Side-chain swaps in a minibinder for a PqqD family protein

The target is a PqqD family protein from Eubacteriales, or possibly one domain of it: MKIKDGFIYRQVAGQHVVIPVGENIADFNGIVNLNETAAFMWLKLQEGSSQEQLVAALQNEFDVDAQQALQDVAAFVQDLRELKAIADE

The starting design is a 93-residue minibinder: QRLLEFFEEYEYFAYYPISRSPNNQIELLFPGDDEEGMEAFLDILEYLIEEFKNEDFDEDDEDDEELLDRLYDMKDDVKERLRRFRRWLRENQ

Structure prediction before any mutation:
């Protein structure tokens, strides 16, 4: 799983902000605000990651148990698929 | 569609992260379909543009340039939509 090209991530005023550019504007023309754990996962997915790798990374970085990490990753990935932000057809 | 309740009571810029960890992972910010929603989104855009320009913007970074251009494009688009909406209200009252 990897984030599609055409999304810009920046931290602005303490907010984790993602904005679609180019072709991705047609699917969503607005601002995506990510919480701290979502921003961490977004940055990992920019490099590419499996769901299992994301779960492990989340547990290593945050104080969450395996069940919570699995739920958080699954929910985040589903949200990104609804935004058409994932490139793994 | 509900606006994912992130405009709930127009507290769209409450400090982040403010709610249940970690189920509030993503907030979608967009202008909405009414005057109050468009005005609220303009306030968000103006805040982000000013903060980005003053604190984080690197003029040598192509992604920062594109982000700033995109924010201004959104702002201009919403301002035009708001002008058309206000004109429509005057003409249909």
């Amino acid at each position: 799983m990897k984030i599609k090209d055409g999304f810009i991530y920046r931290q602005v005023a303490g907010q984790h902000v993602v904005i679609p550019v180019g072709e991705n504007i047609a699917d969503f023309n607005g601002i995506v605000n990510l919480n701290e754990t979502a921003a961490f996962m977004w940055l990992k997915l920019q490099e590419g990651s499996s769901q299992e790798q994301l779960v492990a990374a989340l547990q290593n970085e945050f104080d969450v148990d395996a069940q919570q990490a699995l739920q958080d990753v699954a929910a985040f990935v589903q949200d990104l698929r609804e935004l058409k932000a994932i490139a793994d057809e | 569609q509900r606006l994912l309740e992130f405009f709930e009571e127009y507290e769209y810029f409450a400090y982040y992260p403010i709610s249940r960890s970690p189920n509030n992972q993503i907030e979608l910010l967009f202008p909405g379909d009414d005057e109050e929603g468009m005005e609220a989104f303009l306030d968000i855009l103006e805040y982000l543009i000013e903060e980005f320009k003053n604190e984080d913007f690197d003029e040598d970074d192509e992604d920062d340039e594109e982000l700033l251009d995109r924010l201004y494009d959104m702002k201009d688009d919403v301002k035009e939509r708001l002008r058309r909406f206000r004109r429509w209200l005057r003409e249909n009252q």

In the starting model, the binder's second strand pairs with the target strand carrying Ile31 and Asn33, laying side chains against target Phe28, Leu34 and Phe76. The binder's two helices cover a neighboring patch around target Arg10, Val12 and Ile19. All structures and binding effects here are computed predictions rather than measurements. Residues below belong to the binder unless marked as the target's.

Mutant 1. What comes of swapping loop residue Asn23 to Arg, strand residue Glu27 to Leu and second-helix Leu67 to Phe? Result: a predicted gain, making this the running best. Arg23 forms a salt bridge with target Asp72, which Asn only grazed. The larger Phe67 keeps target Arg10 and Ile19 and adds Ile8, Val12 and Val17. Leu27 gives up a side-chain hydrogen bond to target Asn33 but keeps the backbone pairing, while Arg20 gains salt bridges to target Asp79 and Glu82. No single swap can take the credit.

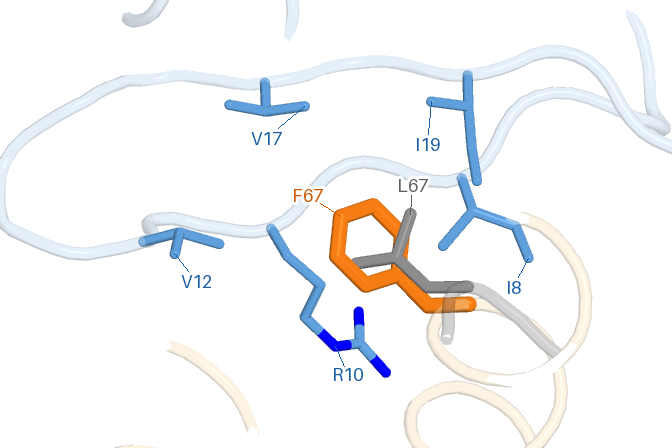
Leu67 to Phe amid target Ile8, Arg10, Val12, Val17 and Ile19, with the old side chain gray, the new one orange and target residues blue. In every panel, a dashed line is a polar contact in that particular model; the text counts only contacts that most of the models share.

Mutant 2. What about Arg23 to His and Gln25 to Tyr in the loop, with Phe67 to Glu? Result: a large predicted loss. The binder cannot be placed reliably, so its new contacts are unknown. Plausibly, charged Glu suits Phe67's mostly hydrophobic patch poorly, and His weakens the pairing with target Asp72.

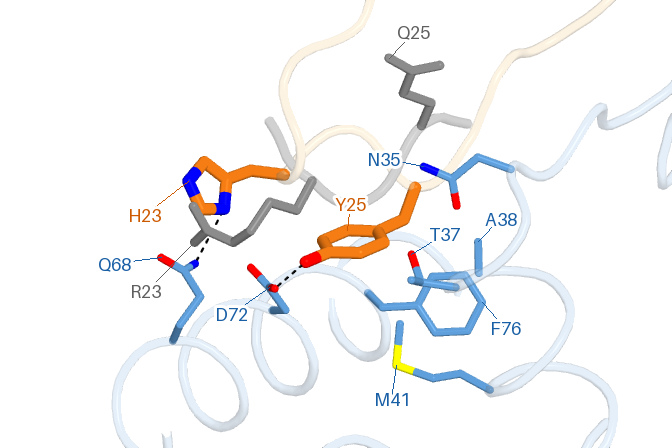
Arg23 to His and Gln25 to Tyr near target Asn35, Gln68, Asp72 and Phe76.

Mutant 3. How does Arg20 to Ala in the loop fare alongside the helix swaps Glu51 to Lys, Arg70 to Glu and Leu71 to His? Result: it scores far below the running best. No dependable complex emerges. Losing Arg20's salt bridges and disturbing the packing of Arg70 and Leu71 against target Ile19 could both contribute.

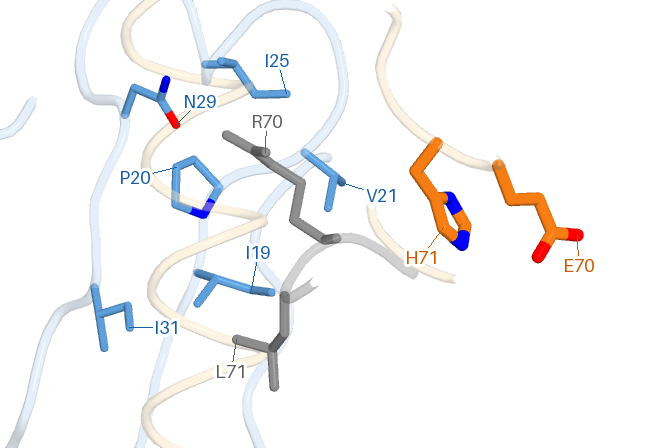
Arg70 to Glu and Leu71 to His, overlaid on the earlier pose, near target Ile19, Val21 and Asn29.

Mutant 4. What follows from Ile18 to Ser in the loop, plus Tyr47 to Phe and Asp63 to Ser in the helices? Result: essentially no predicted change, so the running best stays. Ser18 loses the packing against target Leu83, while Phe47 settles against target Ala13 and Ser63 hydrogen-bonds to target Arg10. These effects may cancel.

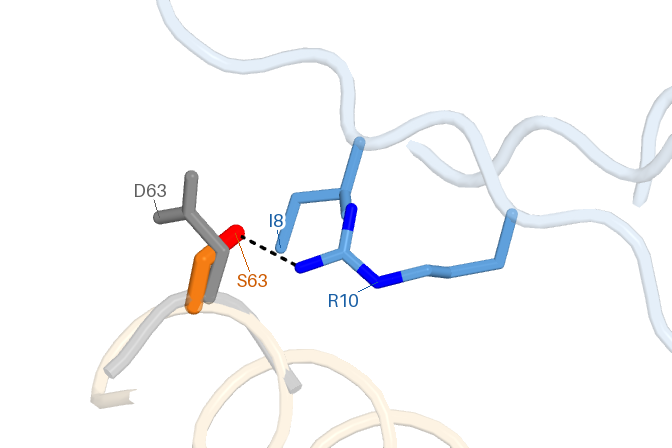
Asp63 to Ser beside target Ile8 and Arg10.

Mutant 5. What if loop Asn24 goes to Asp, with Arg70 to Gln, Met74 to Arg and Asp77 to Pro in the second helix? Result: the mutant scores about level with the running best and is not kept. Asp24 drops hydrogen bonds to target Thr37 and Asp72. Gln70 loses arginine's hydrogen bonds but still covers target Ile19 and Val21. Arg74 may compensate by bonding to the backbone of target Pro20 and Gly30.

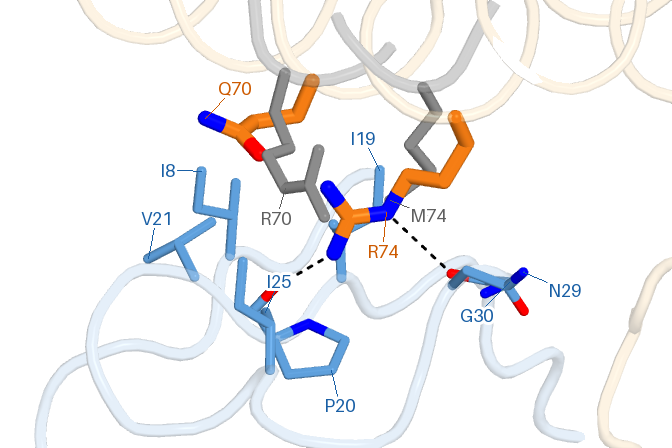
Met74 to Arg and Arg70 to Gln near target Ile19, Pro20, Val21 and Gly30.

Mutant 6. How do the loop swaps Ile18 to Val and Ser19 to Asp combine with Arg70 to Glu? Result: they are expected to reduce affinity. Glu70 retains only target Val21, losing Ile19, Ile25 and the hydrogen bonds. The shorter Val18 leaves target Leu83, and Arg20 loses its salt bridge to target Asp79, perhaps because Asp19 adds negative charge nearby.

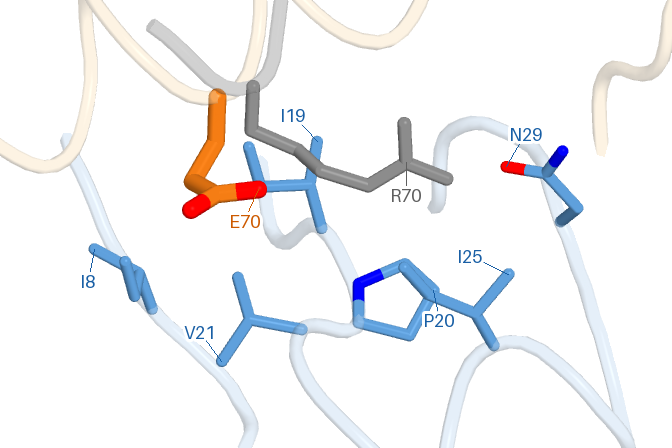
Arg70 to Glu beside target Ile19, Val21, Ile25 and Asn29.

Mutant 7. What happens with loop Phe30 to Ala and the helix swaps Leu48 to Ala, Phe52 to Glu and Asp63 to Leu? Result: the set is computed to be unfavorable. Ala30 no longer reaches target Phe28, and positions 48 and 52 largely uncover target Val12. Glu52 gains a salt bridge to target Arg10, apparently too little to repay the lost hydrophobic packing.

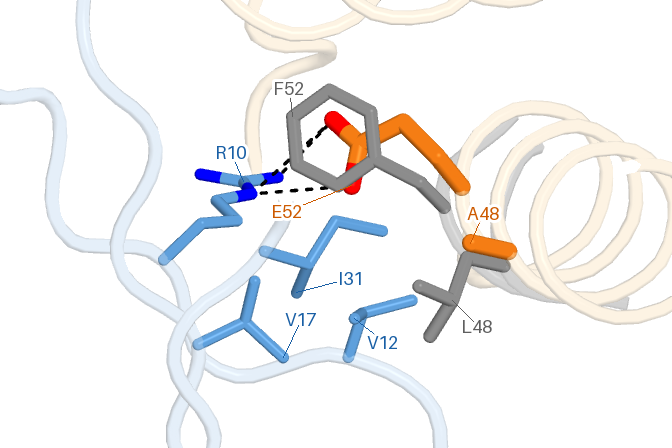
Phe52 to Glu and Leu48 to Ala near target Arg10, Val12 and Val17.

Mutant 8. What about Leu3 to Met near the N-terminus, strand Leu29 to Lys and first-helix Phe41 to Ile? Result: a predicted loss. Positions 29 and 41 both let go of target Ile31, and the backbone pairing at 29 disappears. Met3 only brushes target Gln15. A loosened strand edge is a likely explanation.

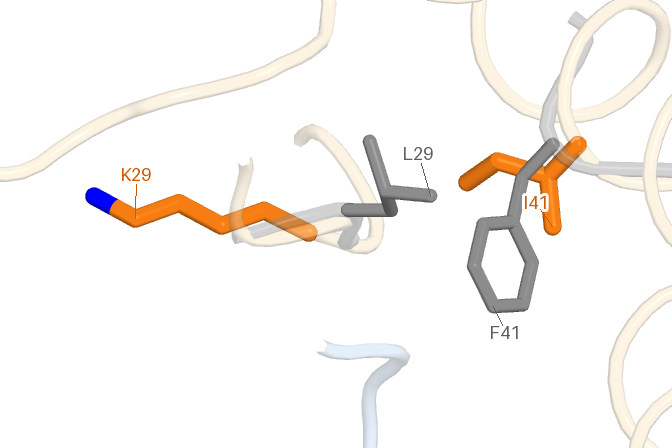
Leu29 to Lys and Phe41 to Ile, with the old binder overlaid on the new pose and no target residue close enough to draw.

Mutant 9. Where do Leu4 to Glu and Gln25 to Gly in loops, with Glu51 to His and Glu66 to Ala in the helices, lead? Result: the mutant scores above the running best and replaces it. Gly25 preserves the backbone bonds to target Asn35, His51 still rests on target Ala13, Ala66 mostly withdraws from target Ile8, and Glu4 makes no lasting contact. These contacts do not explain the gain.

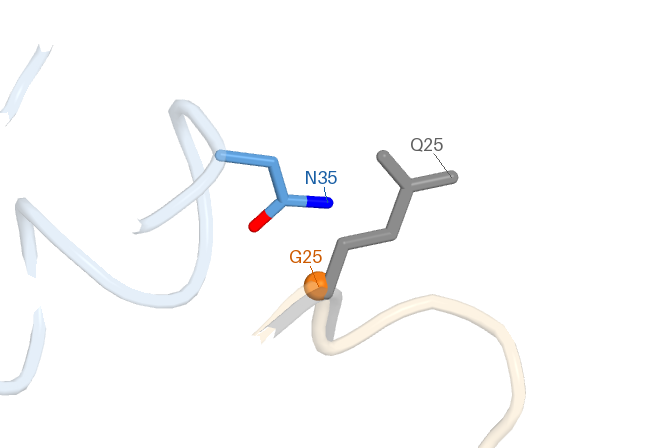
Gln25 to Gly beside target Asn35.

Mutant 10. How does the first helix take Phe41 to Tyr, Phe52 to Ile and Glu55 to Val? Result: affinity is expected to fall. Tyr41 keeps target Ile31, and Val55 loses only a glancing contact. Ile52 holds target Val12 but not Arg10, and Met74 slips off target Ile19. An aromatic ring at 52 may be better at spanning its two partners.

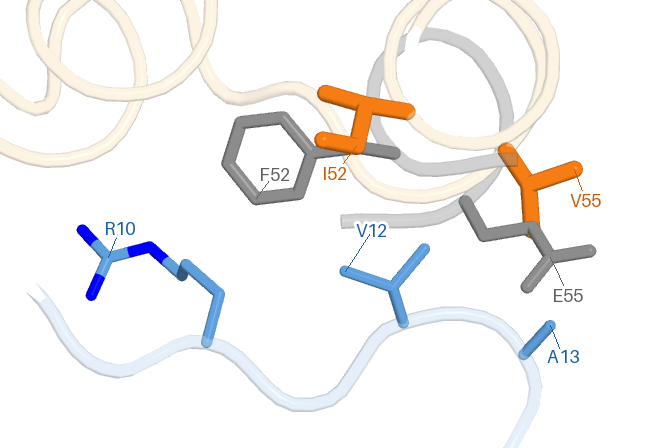
Phe52 to Ile and Glu55 to Val near target Arg10, Val12 and Ala13.

Mutant 11. What do Arg20 to Phe, Leu29 to Ile and Phe30 to Gly do in and around the second strand? Result: predicted binding is about unchanged, and the running best stands. Ile29 maintains both pairing and packing with target Ile31. Positions 20 and 30 lose their contacts, possibly offset as Tyr16 meets target Phe28 and Asn24 bonds to target Asp79.

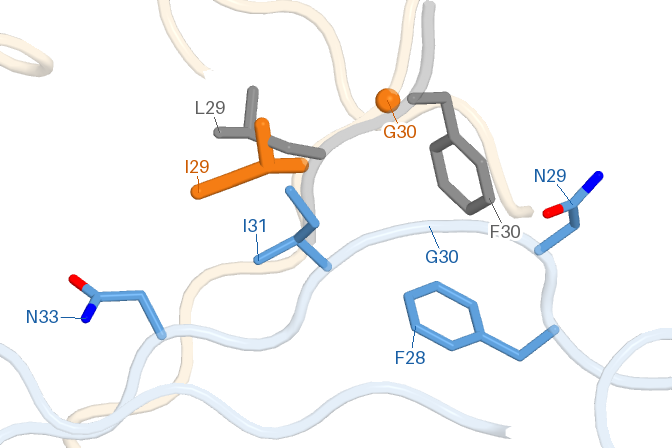
Leu29 to Ile and Phe30 to Gly near target Phe28, Asn29 and Ile31.

Mutant 12. What if strand Leu27 goes to Val, with Ala66 to Met, Arg70 to Leu and Arg81 to Asn in the second helix? Result: this scores below the running best. Val27 keeps its backbone pairing, Met66 gains target Ile8, and Asn81 stays off the interface. Leu70, like Glu70 earlier, keeps only target Val21. Since Gln70 also held target Ile19 in a neutral mutant, that contact may matter.

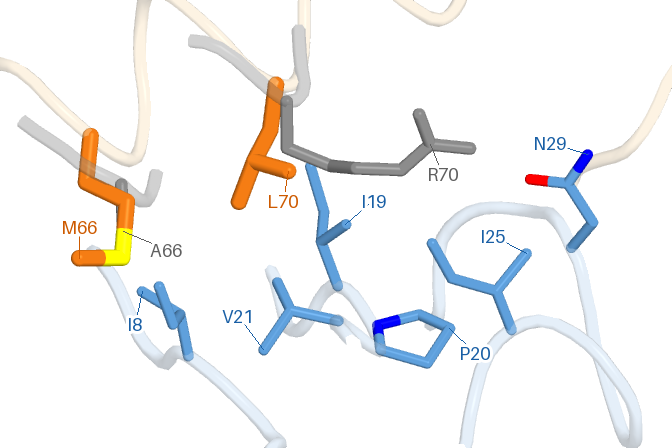
Arg70 to Leu and Ala66 to Met near target Ile8, Ile19 and Val21.

Mutant 13. How about first-strand Tyr16 to Ala, with Asp56 to Val and Leu82 to Ile in the helices? Result: the swaps are computed to be favorable and join the running best. Val56 only skims target Arg10 and Gln11, and the other two make no persistent contact before or after. Asp63 newly leans on target Ile8, but the cause of the gain is unclear.

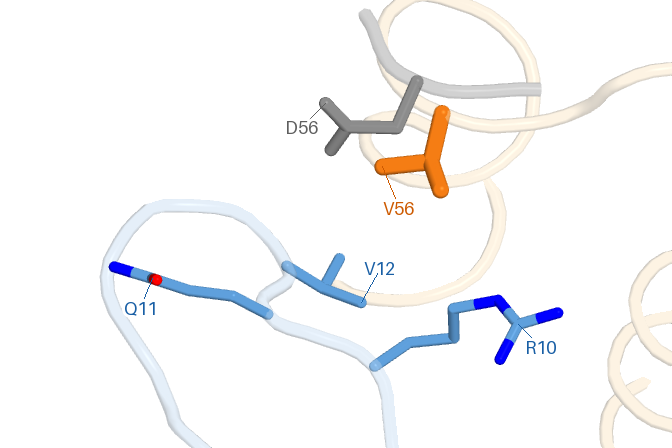
Asp56 to Val beside target Arg10, Gln11 and Val12.

Mutant 14. What follows from strand Leu28 to Val and the helix swaps Phe52 to Met, Glu55 to Asp and Phe67 to Arg? Result: they are expected to reduce affinity sharply. No trustworthy binding mode is found. Val shortens a side chain that lay against target Phe28, Val32 and Leu83. As in mutant 2, a charge also replaces Phe67, suggesting that its patch prefers a nonpolar partner.

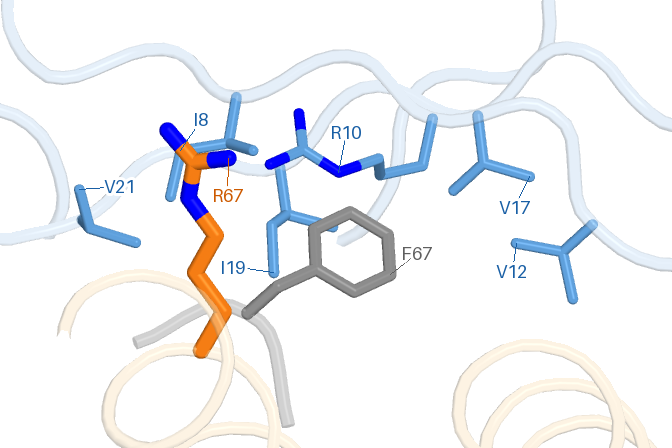
Phe67 to Arg, overlaid on the earlier pose, amid target Ile8, Arg10, Val12, Val17 and Ile19.

Mutant 15. What comes of loop Phe7 to Asn, with Val56 to Lys and Leu71 to Asn in the helices? Result: a large predicted loss. The binder's placement becomes uncertain, although none of the old side chains does more than graze the target in the running best. Polar replacements might destabilize the binder's own fold, or Lys56 might repel target Arg10.

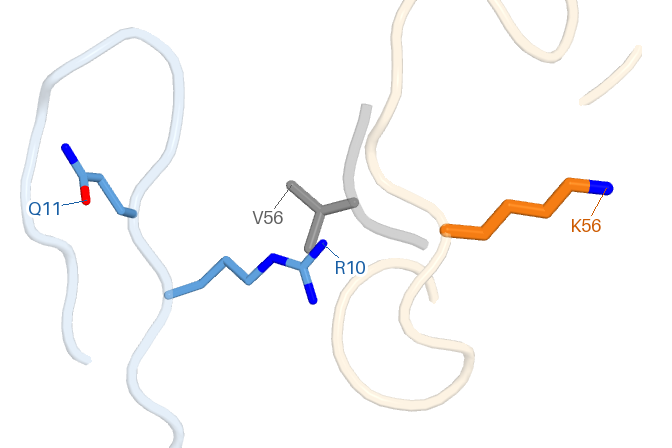
Val56 to Lys beside target Arg10 and Gln11.

Mutant 16. How does strand Leu29 to Ile fare with the helix swaps Gly37 to Ser, Glu65 to Arg and Arg84 to Glu? Result: the set is expected to enhance affinity and becomes the running best. Ile29 keeps the backbone bond to target Ile31 but loses the packing, and the others have no stable target contacts. The interface offers no clear explanation.

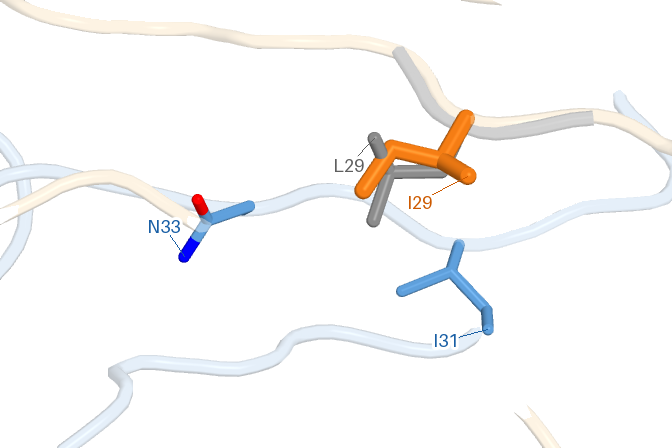
Leu29 to Ile beside target Ile31 and Asn33.

The overall best design carries the swaps of mutants 1, 9, 13 and 16, scores far above the start and has a confidently predicted interface: QRLEEFFEEYEYFAYAPISRSPRNGILLIFPGDDEESMEAFLDILEYLIEHFKNEVFDEDDEDDRAFLDRLYDMKDDVKERIREFRRWLRENQ

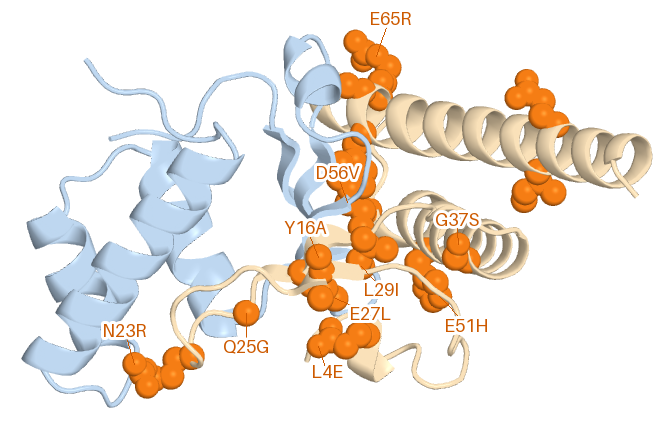
The final complex, with the target pale blue, the binder pale orange and side chains that differ from the start as orange spheres.

What does this target want? Because swaps came in groups, individual preferences are inferences. The predictions favor backbone pairing from positions 25, 27 and 29 to target Asn35, Asn33 and Ile31, with hydrophobic Ile26 and Leu28 packed alongside. In the helices, they favor aromatic rings at 52 and 67 over target Arg10 and Val12, supported by nonpolar residues at 41, 48 and 71. Position 70 does best with a long side chain, such as Arg, that reaches target Ile19. Arginines at 20 and 23 complement target Asp79, Glu82 and Asp72, although Arg20 is replaceable in one setting.

The predictions disfavor combinations that put a charge at 67, a polar residue at 71, Lys at 29, or Glu or Leu at 70, as well as those that strip hydrophobic cover from target Val12.